# Side-chain replacements in a nanobody against an actinomycete carrier domain

The target, a carrier domain-containing protein from Actinomycetes, has the sequence: MSENDRVLVDALTDLVRRTAYQICGEQPGVPQPEQLSDLDSFSVVQVLLELEKSTELMLLEELGSFRGSTFEELAENIVEIARDRNATPELAGRVRDLASSDQAPSA

The starting binder, a nanobody, has the sequence: QVQLVESGGGLVQAGGSLRLSCAASGFIFSISVMYWYRQAPGKEREWVAAITTRTGSTEYADSVKGRFTISRDNAKNTVYLQMNSLKPEDTAVYYCYVFYDGDYWGQGTQVTVSA

A model of the two together, with the target as the first chain:
């Protein structure tokens, strides 16, 4: 296992958490989740769809048997999918590109 | 609310060293990924280094690997960037960054490396 996987898992945990916060925040009266299992099934699907955009991985297809309850557990499974496809360097770069391409210098 | 404050920048001759600090507050530091970025005049901001504060695992851009060391002190909620063997091309504003529930940047600290 390369050093990239440890930093990558934690970076993806942050991305998963942020995505879950955004999905729940769009729903009136839904509290901010403390972990993934706080979300109903529809919200989990919405989180996975948004993560597919961010990671360019087919998460709904690949995570059919996922049973974890935490943001980190989901992140670990996403990294495993990328590792199986020899794509962890590309995923790590994509996550960093999200940070560097934010709204920092806006008009 | 999230706040990041960088310090330790300055002017140094090529081959010299500097240590940057980033004091963090307003989020759960001990389970975060903390980053250093830099931006030279007229260039795009580029990633330099990352550390997961939980375990201390690190990653570096190829241009700084072997010369820069990122570290953290969870008791002080602080991340450091030790920069050795500095080159003029390392001249930039260095930014601390966290991707928590949004994008949070520090104000930046200027590093200038003279030939």

The site is largely helical and comprises two stretches of the target, one from N4 to Y21 and another around R96 to D102. Both chains are numbered sequentially, without antibody conventions. All structures are computed models, and all binding outcomes are predictions drawn from them, not measurements. Each mutant is made from and compared with the baseline, the best design so far.

## V33H/Y100Q/G102Q

The binder's V33, in CDR1, rests against target D10 and A11, while Y100 and G102 in CDR3 only graze the helix around target R18. Introducing the three replacements brings a predicted decline in binding. The mutant cannot be placed reliably. Histidine may be too bulky for the valine's position, but the three effects are inseparable.

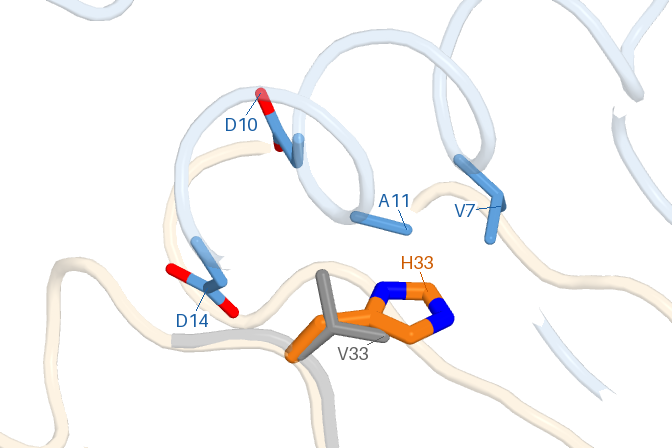
V33H laid onto the earlier pose near target D10, A11 and D14, with the old side chain gray, the new one orange and target residues blue. Dashes in these pictures mark polar contacts in a single prediction; the text goes by what most predictions agree on, which may be fewer bonds.

## D103E

The binder's D103, in CDR3, forms a salt bridge with target R18 but also lies against the like-charged target D102. Glutamate here yields a looser binder in the model. Its pose is uncertain, though the longer side chain could plausibly worsen the repulsion.

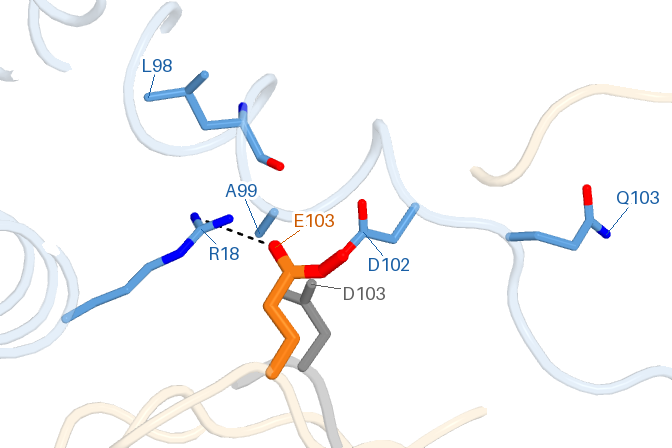
D103E beside target R18, A99 and D102.

## T52G/Y100Q

The binder's T52, in CDR2, packs against and hydrogen-bonds to target D10; Y100 makes only glancing contact. Per the model, the pair probably lowers affinity. No dependable pose emerges. Glycine gives up the threonine's hydroxyl and methyl groups, but Y100Q may share the blame.

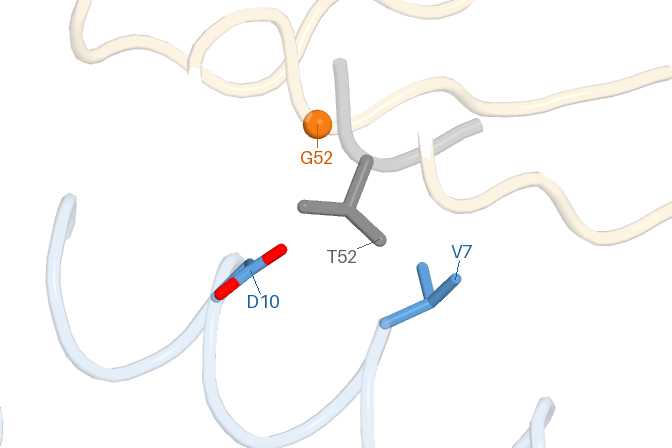
T52G beside target V7 and D10.

## Y100V

The binder's Y100 brushes target D14, R17 and R18. With valine alone in its place, predicted binding declines. The complex is too uncertain to interpret, and the tyrosine's sparse contacts do not explain the loss.

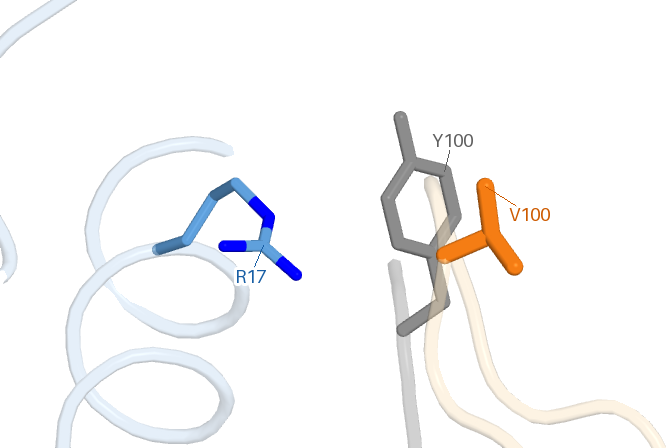
Y100V near target R17.

## Y97I

The binder's Y97, at the base of CDR3, packs against target A99. Isoleucine is expected to give a looser binder. The model settles on no clear arrangement, but a shorter, branched side chain may cover the alanine less well than a ring does.

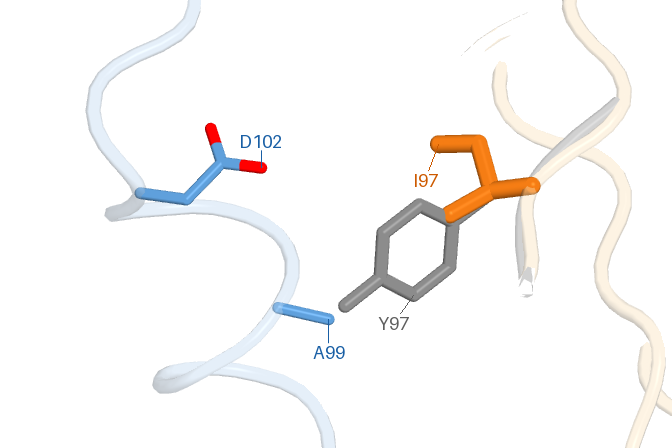
Y97I laid onto the earlier pose near target A99 and D102.

## S57M

The binder's S57, in CDR2, sits against target R6. According to the model, methionine probably reduces affinity. Its contacts cannot be assigned with confidence; there may be too little room for a long side chain.

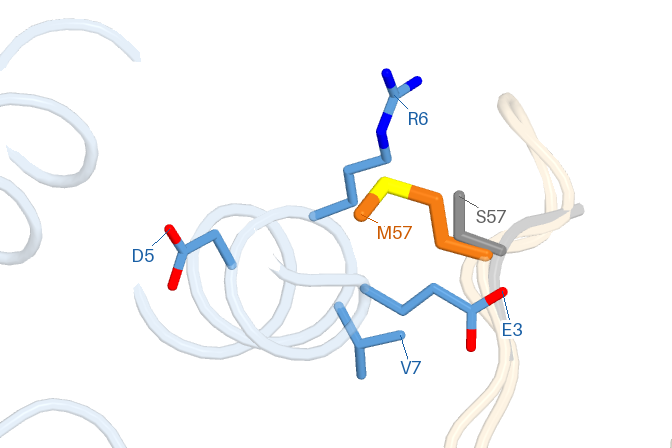
S57M laid onto the earlier pose near target E3, R6 and V7.

## Y97P

Proline now replaces the binder's Y97, the ring against target A99. The predicted result is weaker binding. Again there is no trustworthy pose. Proline removes the ring and may also distort the strand leading into CDR3.

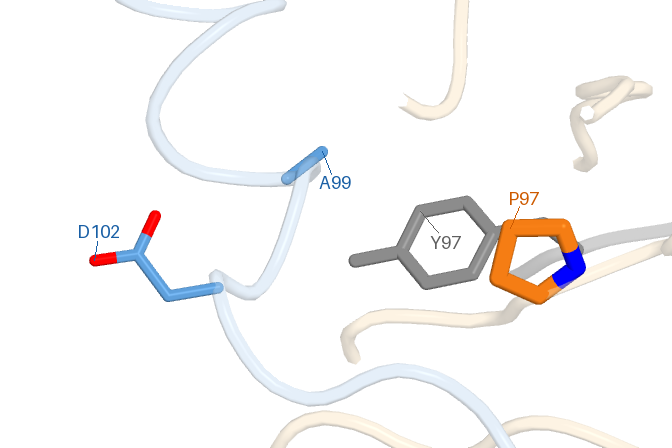
Y97P near target A99 and D102.

## S30P/S57A

The binder's S30, in CDR1, has no lasting contact with the target, whereas S57 touches target R6. Together the replacements yield a tighter predicted binder, which becomes the baseline.

A57 keeps the contact with R6 and P30 makes none. The binder's T52 now also reaches R6, and its S32 hydrogen-bonds to target D14. Proline may stiffen CDR1, or alanine may let CDR2 settle closer; neither is tested alone.

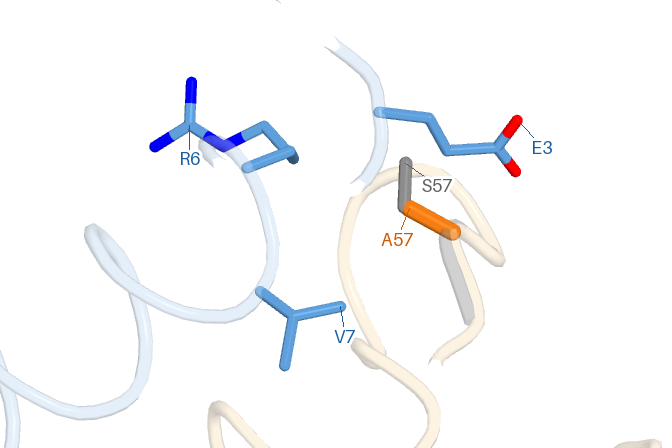
S57A beside target E3, R6 and V7.

## I31V

The binder's I31, in CDR1, does not consistently touch the target. Per the model, valine probably raises affinity, and it is carried forward. V31 only skims target D14 and R17, but the main chain of the binder's S32 and V33 picks up hydrogen bonds to D14. The smaller residue may help seat the loop.

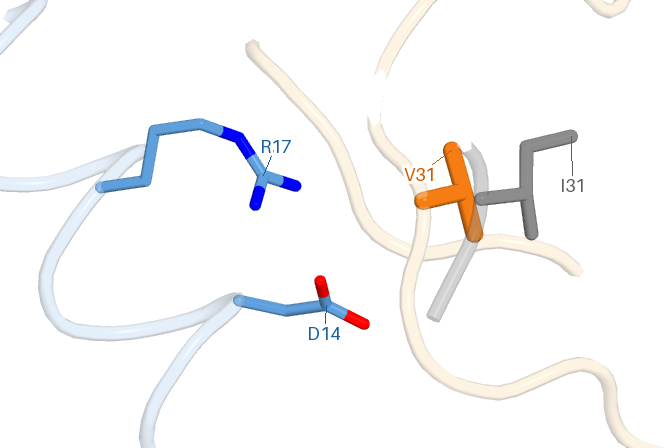
I31V near target D14 and R17.

## F99I

The binder's F99, in CDR3, lies against target D14, L15 and R18. Introducing isoleucine improves predicted binding and sets a new baseline.

I99 gives up L15, retains D14 and R18, and adds a backbone hydrogen bond to target R17. The binder's framework R45 gains another to target S100. A more compact hydrophobic group seems to allow a closer main-chain approach.

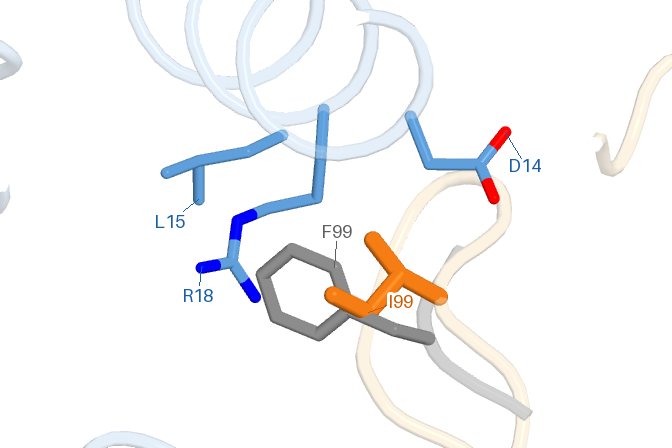
F99I beside target D14, L15 and R18.

## V33A

The binder's V33 packs against target D10 and A11, and its backbone hydrogen-bonds to target D14. Alanine yields a far looser binder in the model. The hydrogen bond survives but the packing disappears, suggesting that the valine's two methyl groups fill an important space on the helix.

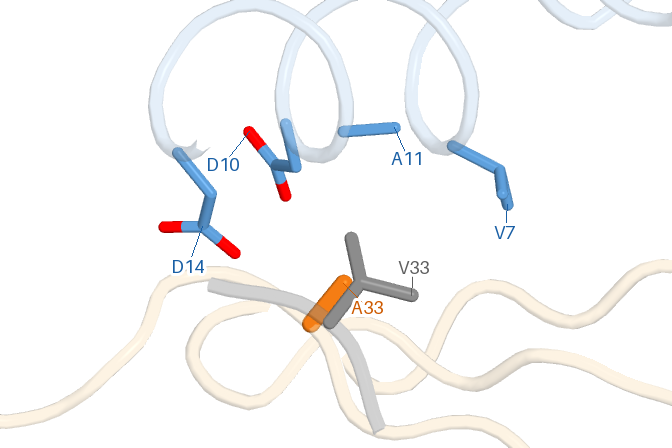
V33A beside target V7, D10, A11 and D14.

## Y97I/G102D

The binder's Y97 covers target A99, and its G102 lightly touches target R18. The model indicates that replacing both probably lowers affinity sharply.

I97 scarcely reaches A99, and the new aspartate forms no salt bridge with R18. The binder's I99 and W105 gain packing on target A99 and S100, respectively, but its R45 loses the hydrogen bond to S100. Since Y97I is also unfavorable alone, the missing ring probably contributes; the aspartate's share is unknown.

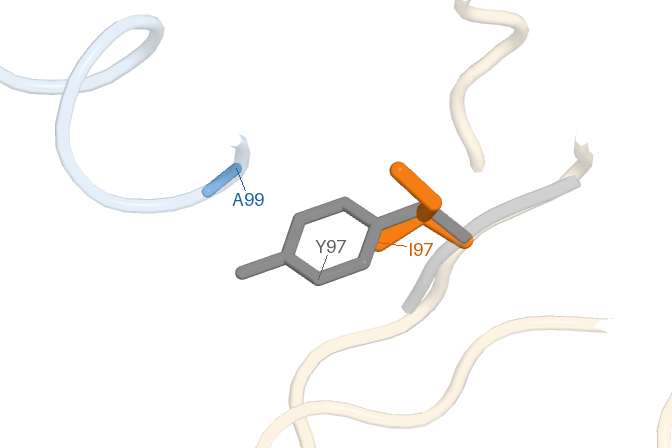
Y97I beside target A99.

## R54G/Y100V

The binder's R54, in CDR2, now forms a salt bridge with target E72 while lying near the like-charged target R6. Its Y100 grazes target R17, R18 and Y21. Introducing both replacements brings no clear shift in predicted binding, so the baseline stands.

G54 makes no stable contact, V100 forms a backbone hydrogen bond to R17, and the binder's R45 packs against target S100. Losing an attraction and a repulsion together may roughly balance. The contrast with Y100V alone could reflect R54G or the changed baseline.

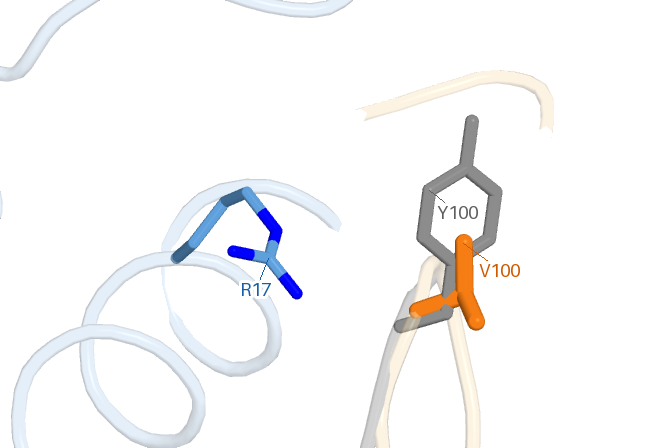
Y100V beside target R17.

## F29G/G102N/D103M

The binder's F29, in CDR1, has no persistent target contact, and G102 just meets target R18. Its D103 still pairs with R18 while lying close to target D102. This combination yields a tighter predicted binder, and all three replacements are retained.

G29 stays clear of the target and N102 remains marginal, while M103 packs against target R18 and D102. An uncharged chain may suit this spot between opposite charges, consistent with the result for D103E, although its effect is not isolated.

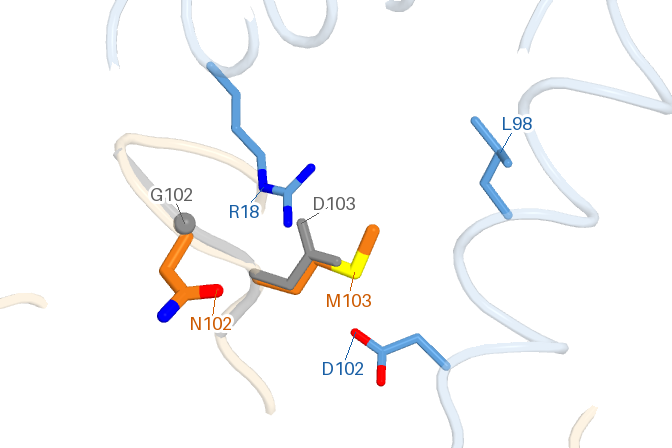
D103M and G102N near target R18, L98 and D102.

## E59D/Y100V

The binder's E59, in CDR2, touches target V7. Its Y100 now rests on target Y21 and makes a backbone hydrogen bond to target R17. Per the model, the pair probably leaves affinity about the same, and it is not adopted.

D59 keeps V7 and forms a salt bridge with target R96, and the binder's A57 reaches target E3. V100 keeps the hydrogen bond but loses Y21, so gains and losses may offset one another.

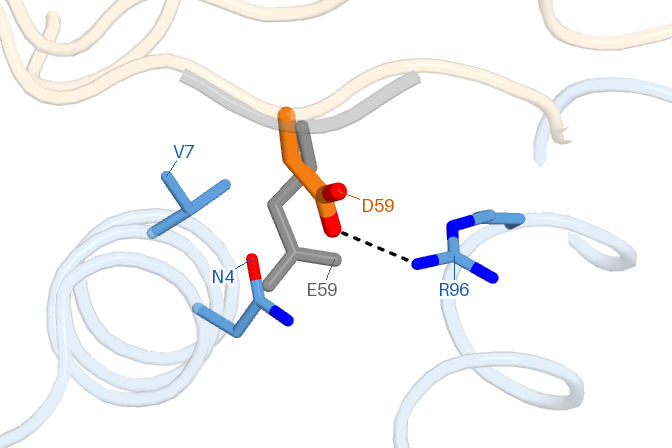
E59D beside target N4, V7 and R96.

## P30Y

In this baseline, the binder's P30 packs against target R17 and hydrogen-bonds to it through the backbone. Introducing tyrosine produces no appreciable predicted change, and proline stays. Y30 loses the packing but preserves the hydrogen bond, suggesting that the main chain matters more than the side chain here.

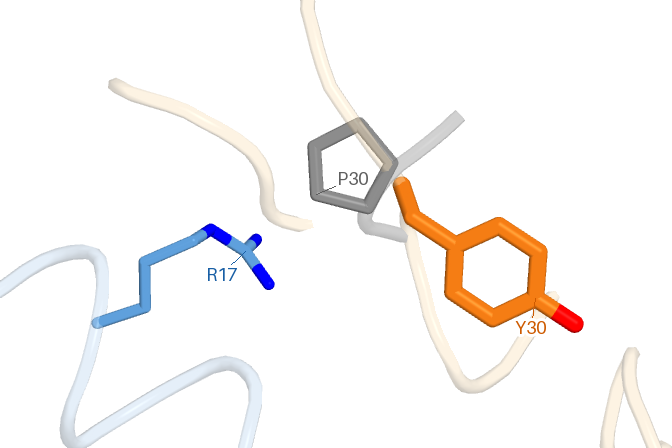
P30Y beside target R17.

## S32L/R54K

The binder's S32 touches target D10 and hydrogen-bonds to target D14 through both side chain and backbone. Its R54 lies between target E72 and R6. Applied together, the replacements yield a tighter predicted binder and become the baseline.

L32 sacrifices the hydroxyl but keeps the backbone bond and spreads across target D10, T13 and D14. K54 has no regular partner, losing both the salt bridge and the repulsion. Broader packing is a plausible source of the gain, though the lysine may contribute.

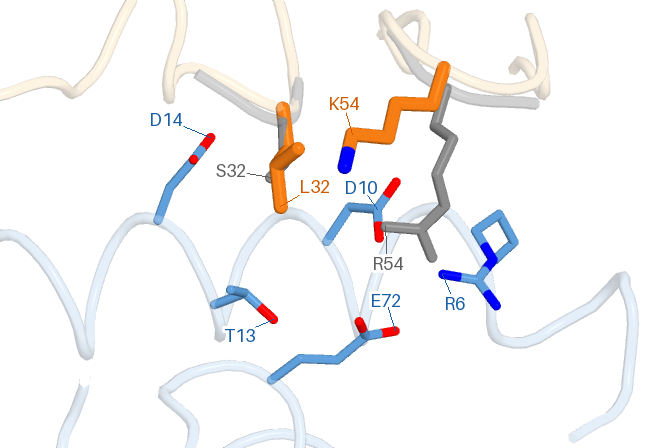
S32L and R54K near target R6, D10, T13, D14 and E72.

## L32V

The binder's L32 spans target D10, T13 and D14. The model suggests that valine probably lowers affinity, so leucine is kept.

V32 retains D10, D14 and the backbone hydrogen bond but no longer reaches T13. The binder's T52 also loses target R6, although K54 gains a salt bridge with target E72. The leucine's reach appears to matter, since another nonpolar residue does not substitute for it.

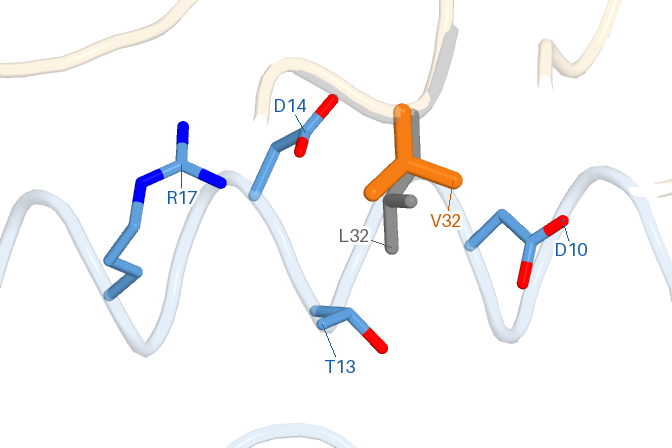
L32V beside target D10, T13, D14 and R17.

## The resulting design

The best design overall carries F29G/S30P/I31V/S32L/R54K/S57A/F99I/G102N/D103M. Its interface is modeled with confidence, and it is predicted to bind far better than the starting nanobody.

Its sequence is: QVQLVESGGGLVQAGGSLRLSCAASGFIGPVLVMYWYRQAPGKEREWVAAITTKTGATEYADSVKGRFTISRDNAKNTVYLQMNSLKPEDTAVYYCYVIYDNMYWGQGTQVTVSA

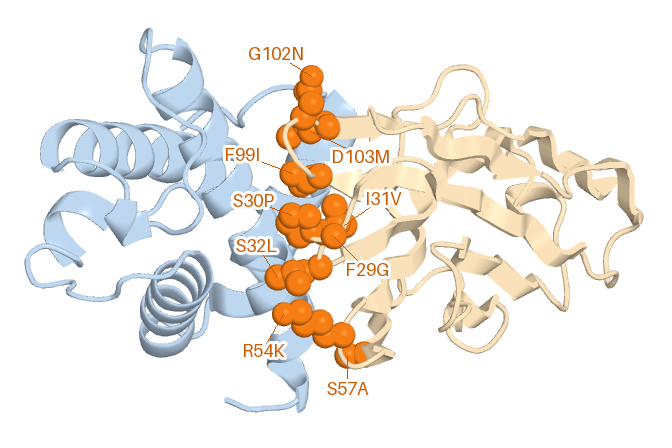
The final complex, with the target pale blue, the binder pale orange and side chains that differ from the start shown as orange spheres.

## What the target asks of a binder

The predictions favor nonpolar packing along the target's highly charged helix from D10 to R18, supported by backbone hydrogen bonds to D14 and R17. Single replacements give the clearest evidence: the binder does best with leucine at 32 to reach target T13, valine at 33 against target D10 and A11, isoleucine at 99 against target D14 and R18, and the smaller valine at 31.

At the second stretch, the models favor the binder's Y97 over target A99, flanked by framework Y37, W47 and W105 on target R96 and A99. CDR2 contributes T52 against target D10 and an acid at 59 near target R96, while the binder's Y100 and D101 meet target Y21. A small residue at binder position 57 and an uncharged one at 103 also appear suitable, although their gains come only in combinations.

The replacements to avoid, on these predictions, are shorter side chains at binder positions 32 and 33, isoleucine or proline at 97, methionine at 57 and glutamate at 103. Salt bridges are a poor guide on their own, since those at binder positions 54 and 103 each lie beside a like charge, and both are given up in mutants predicted to bind better.